# Tuning a nanobody against a Paenibacillus AMP-binding protein

The target is an AMP-binding protein from Paenibacillus, possibly a single domain of it.

Target sequence: MMLCETDLFYEGEKSQLLEVFNTTEASYSQETTIYQLFEEQVERTPDHIAVISGTEQVTYRELNARANRLARKLRKLGVTADNRVGLLAERSVEMIAGILGILKAGGAYVPIDPSYPQERITYMLDDSGSQWLVGNGHLLEKTAFAGQKLELREATV

Starting nanobody, numbered sequentially: EVQLVESGGGLVQPGGSLRLSCAASGRTSSLDISGWFRQAPGQEREFVALILLLINITDYSDSAKGRFTISRDNAKNTVYLQMNSLKPEDTGVYFCAAKSLAPGGKTYWGQGTQVTVSS

All structures and binding changes here are a computational model's predictions rather than observations.

## 1. What happens when binder Ile33 changes to Met?

The mutation is predicted to be neutral, so the starting design remains the baseline. In CDR1, Ile33 rests against the target's Phe21. Methionine keeps that hydrophobic contact and also reaches target Ile34, without an evident benefit.

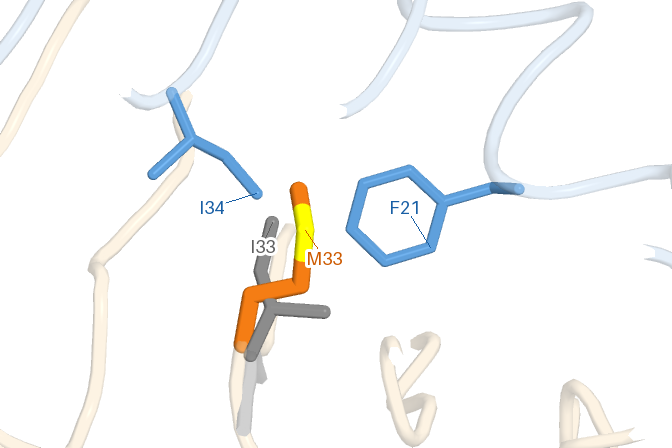
Ile33 to Met beside target Phe21 and Ile34, with the old side chain gray, the new one orange and target residues blue. Only one of the repeated predictions is pictured each time, with dashes for its possible hydrogen bonds; the text follows the consensus of the predictions, so the two can differ.

## 2. How does binder Asp59 to His fare?

Predicted binding is stronger, and His59 joins the baseline. The CDR2 aspartate puts a negative charge near the target's likewise negative Glu13. Histidine instead hydrogen-bonds to Glu13 and touches target Leu37, so the gain probably comes from replacing repulsion with attraction.

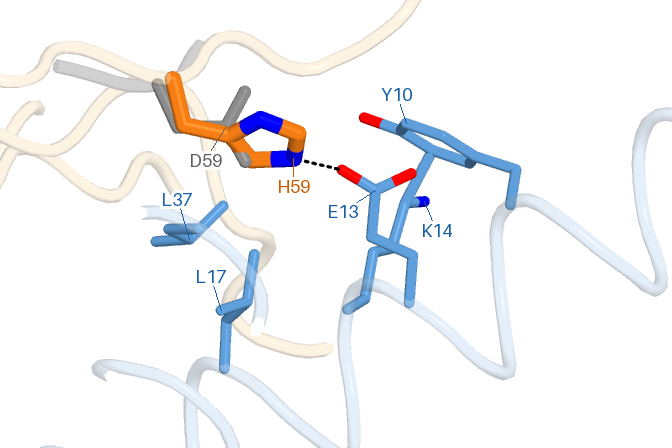
Asp59 to His, with target Glu13, Lys14, Leu17 and Leu37.

## 3. What does binder Ile57 to Ser do?

It is predicted to weaken binding, and Ile57 stays. This CDR2 isoleucine lies against target Leu37, Phe38, Gln41 and Tyr60, whereas serine reaches only Gln41, with which it forms a hydrogen bond. The backbone of binder Thr58 gains bonds to target Gln41 and Arg44, but binder His59 loses its bond to Glu13. The new polar contacts apparently cannot repay the lost hydrophobic cover.

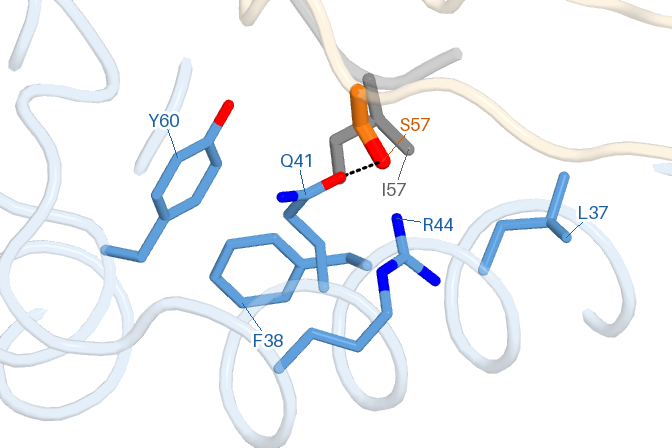
Ile57 to Ser, with target Leu37, Phe38, Gln41 and Tyr60.

## 4. What follows from binder Ile33 to Asp?

The calculation disfavors this mutant, and it is dropped. Aspartate gives up the contact with target Phe21 and finds no steady partner. The nanobody shifts, and its framework Phe37 loses target Leu18 and Phe21. A charge is probably costly beside this greasy patch.

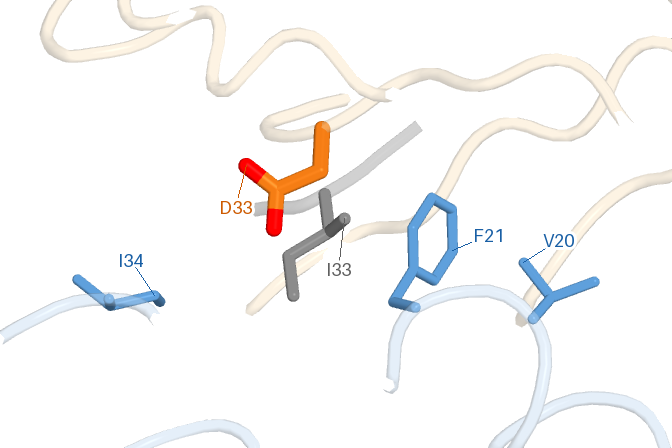
Ile33 to Asp, with target Val20, Phe21 and Ile34.

## 5. Does binder Leu31 to Val change anything?

Predicted binding is about the same, so the baseline stands. Leu31 in CDR1 only grazes target Arg91, and valine makes no lasting contact. There seems to be little to lose here.

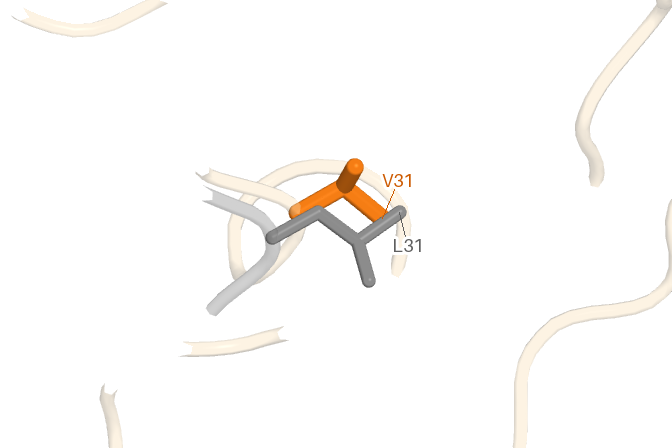
Leu31 to Val, with no target residue near enough to draw.

## 6. What is the effect of binder Leu54 to Phe?

The mutation is predicted to be beneficial and is carried forward. In the baseline, this CDR2 leucine touches target Ile96, while phenylalanine reaches Ile34, Ile96, Ile99 and Leu100. The ring probably fills the space among these helical side chains better. That appears to outweigh the losses nearby: binder Leu52 and Ile57 leave target Leu37, and binder Ile55 loses its backbone hydrogen bond to target Tyr60.

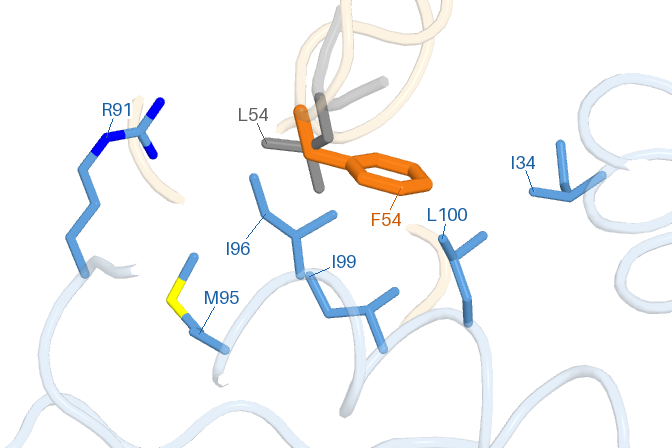
Leu54 to Phe, with target Ile34, Ile96, Ile99 and Leu100.

## 7. How does binder Phe54 to Val compare?

Predicted binding is far weaker, and Phe54 is kept. With the ring gone from the hydrophobic patch around target Ile96, the model cannot place the nanobody reliably. There are no new contacts to interpret, but valine may simply be too short.

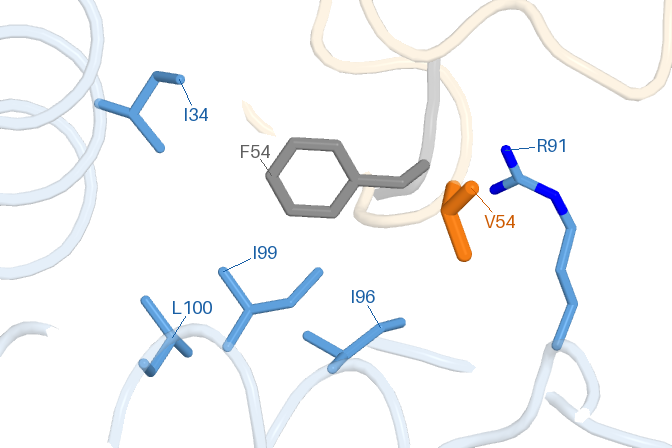
Phe54 to Val, with target Ile34, Ile96, Ile99 and Leu100.

## 8. What comes of binder Ile33 to Gln?

This mutation is predicted to be deleterious, so Ile33 remains. Glutamine still touches target Phe21, but the nanobody moves, breaking the hydrogen bonds from its His59 to target Glu13 and from its Lys99 to the backbone of target Thr23. With methionine tolerated and aspartate disfavored, the position seems to prefer a nonpolar side chain.

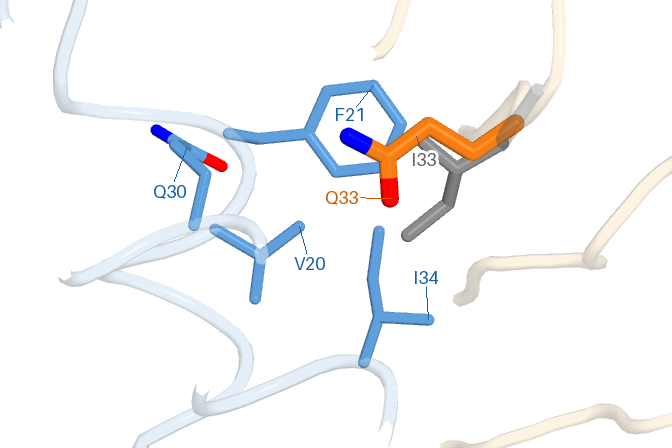
Ile33 to Gln, with target Val20, Phe21, Gln30 and Ile34.

## 9. What if binder Asp32 to Val is paired with Ile57 to Pro?

The pair is strongly disfavored by the calculation, and neither mutation is kept. In the baseline, Asp32 of CDR1 hydrogen-bonds to target Tyr109, and Ile57 meets target Phe38, Gln41 and Tyr60. The mutant has no trustworthy modelled arrangement. Valine cannot make that side-chain bond and proline may distort CDR2, but their effects cannot be separated.

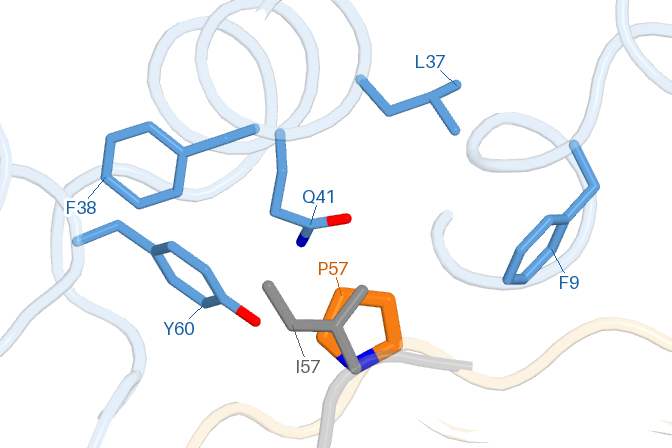
Ile57 to Pro, with target Leu37, Phe38, Gln41 and Tyr60.

## 10. What if binder Ile57 to Met is paired with Pro103 to Ala?

Together they are predicted to strengthen binding, and both enter the baseline. Flexible Met57 keeps isoleucine's contacts with target Phe38, Gln41 and Tyr60 and adds Leu37.

In CDR3, Ala103 retains target Arg84 and Ala108, loses Val110 and forms a backbone-to-backbone hydrogen bond with target Tyr109. Unlike proline, alanine has an amide hydrogen to offer a strand. Either mutation, or both, could account for the gain.

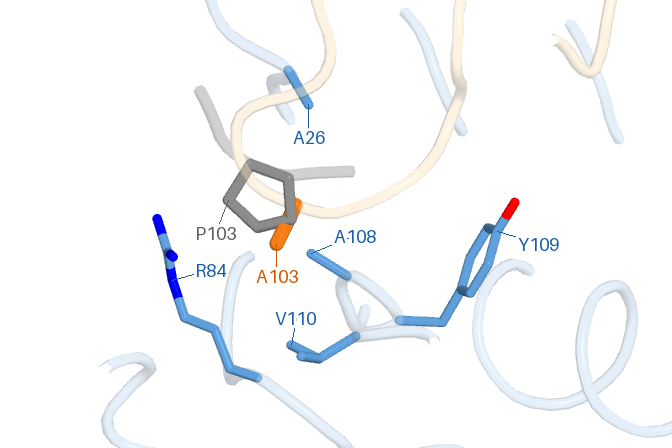
Pro103 to Ala, with target Arg84, Ala108, Tyr109 and Val110.

## 11. Where does binder Ala102 to Tyr lead?

It is predicted to weaken binding greatly and is discarded. Ala102 in CDR3 sits against target Tyr109 and Pro111. Tyrosine hydrogen-bonds to the backbone of target Ala89 and touches Arg91, Met95 and Pro111 through Pro114. However, the nanobody shifts: its Asp32 trades target Tyr109 for a salt bridge with Arg91, and its Phe54 and Ile55 lose target Leu100 and Phe38, respectively. Making room for the ring seems to disturb the fit elsewhere.

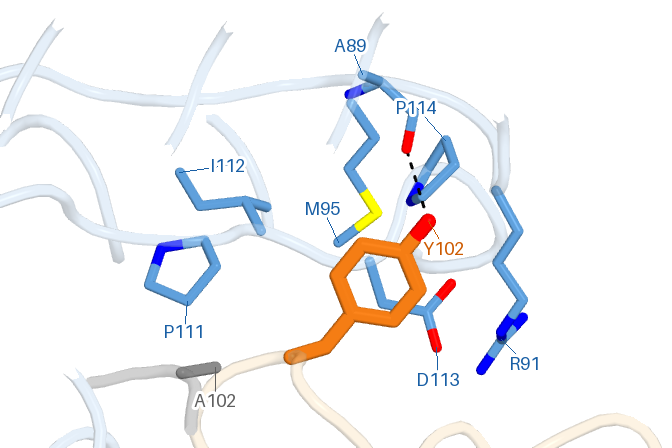
Ala102 to Tyr, with target Ala89, Arg91, Met95 and Pro111.

## 12. How does binder His59 to Phe turn out?

Predicted binding is weaker, so histidine stays. Phenylalanine keeps the contact with target Leu37 and adds Tyr10, but cannot hydrogen-bond to Glu13. Since histidine outperforms both aspartate and phenylalanine, its value likely lies in partnering that glutamate.

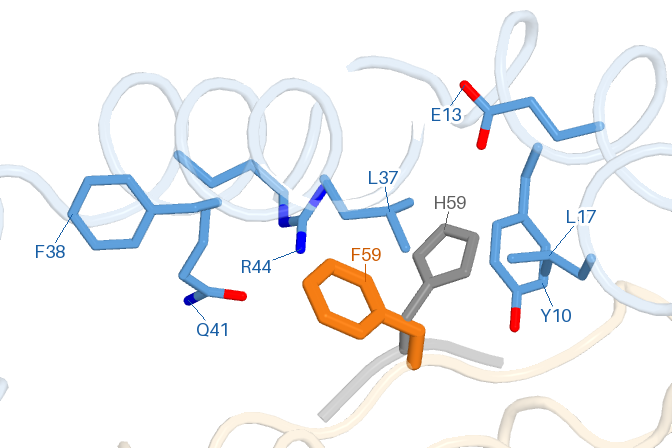
His59 to Phe, with target Tyr10, Glu13 and Leu37.

## 13. What does binder Ile55 to Phe do?

The mutation is predicted to be highly deleterious, and the baseline holds. Ile55 in CDR2 nestles against target Phe38, Val51 and Ile96. Phenylalanine keeps these and adds Leu63 and Leu100, while binder Phe54 loses Leu100. The adjacent rings may compete for space, though the contacts alone do not explain so large a drop.

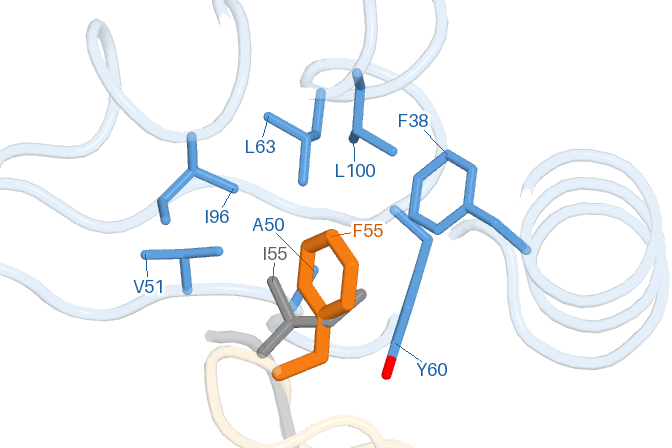
Ile55 to Phe, with target Phe38, Val51, Leu63, Ile96 and Leu100.

## 14. What happens when binder Phe54 changes to Trp?

The calculation shows no clear preference, and Phe54 remains. Tryptophan keeps target Ile96 and Leu100 and adds Ile99. Elsewhere, binder Asp62 gains a hydrogen bond to target Tyr10, while binder Ile55 and Ala103 lose target Val51 and Ala108, respectively. The site appears to accept either aromatic side chain.

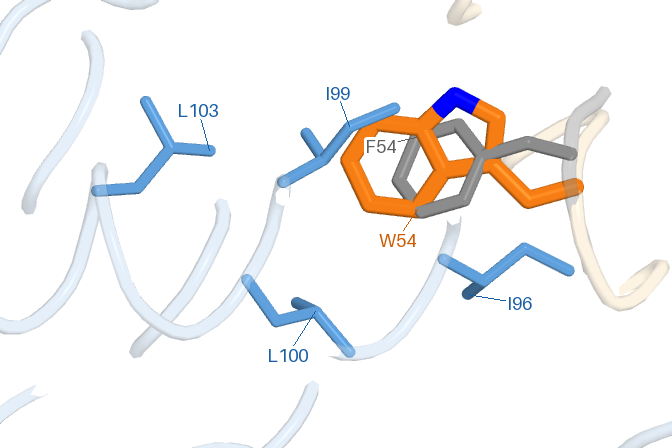
Phe54 to Trp, with target Ile96, Ile99, Leu100 and Leu103.

## 15. How does binder Leu52 to Glu fare?

Predicted binding is much weaker, and the mutant is set aside. Leu52 in CDR2 leans on target Ile34, but with glutamate the model finds no dependable binding position. Burying a charge against that hydrophobic residue is a plausible cause.

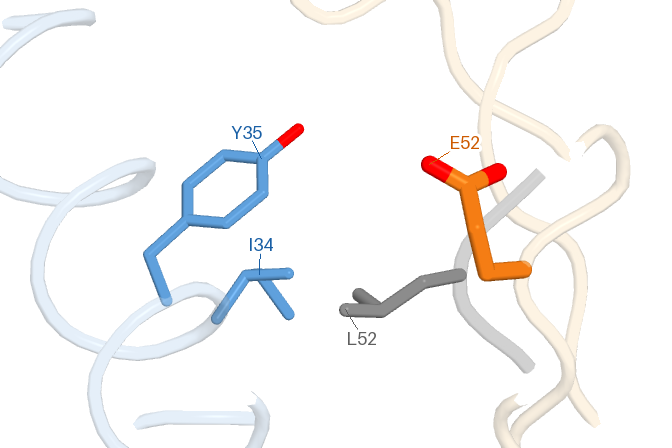
Leu52 to Glu, with target Ile34 and Tyr35.

## The best design and what the predictions favor

The best design carries Leu54 to Phe, Ile57 to Met, Asp59 to His and Pro103 to Ala. Its predicted binding is far stronger than the starting nanobody's, and its interface is modelled with confidence.

Final sequence: EVQLVESGGGLVQPGGSLRLSCAASGRTSSLDISGWFRQAPGQEREFVALILLFINMTHYSDSAKGRFTISRDNAKNTVYLQMNSLKPEDTGVYFCAAKSLAAGGKTYWGQGTQVTVSS

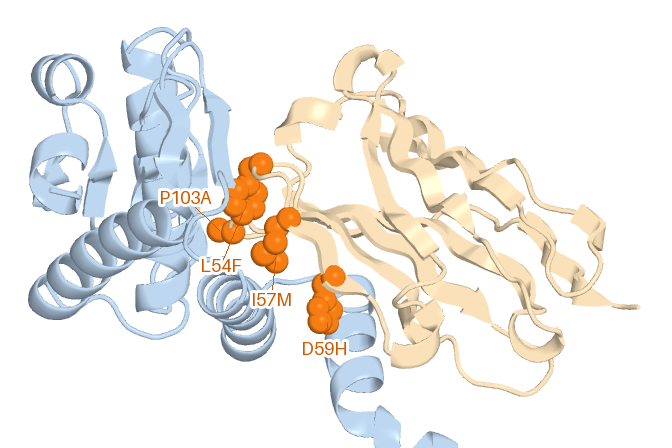
The whole final complex, with the target pale blue, the binder pale orange and side chains that differ from the start as orange spheres.

The predictions favor a hydrophobic CDR2 against the target's helices: leucine at binder position 52, an aromatic ring at 54, isoleucine at 55 and a sizeable nonpolar side chain at 57. Binder position 33 suits isoleucine or methionine beside target Phe21, which the binder's Phe37, Lys99, Thr107 and Trp109 also contact, although these are untested.

The favored polar contact is histidine at binder position 59, facing target Glu13. In CDR3, alanines at 102 and 103 fit along the target's strand, though Ala103 is supported only together with Met57.

The predictions argue against polar or charged side chains at binder positions 33, 52 and 57, a short one at 54, an acidic or purely hydrophobic one at 59, and bulky rings at 55 or 102, even when those rings touch more of the target.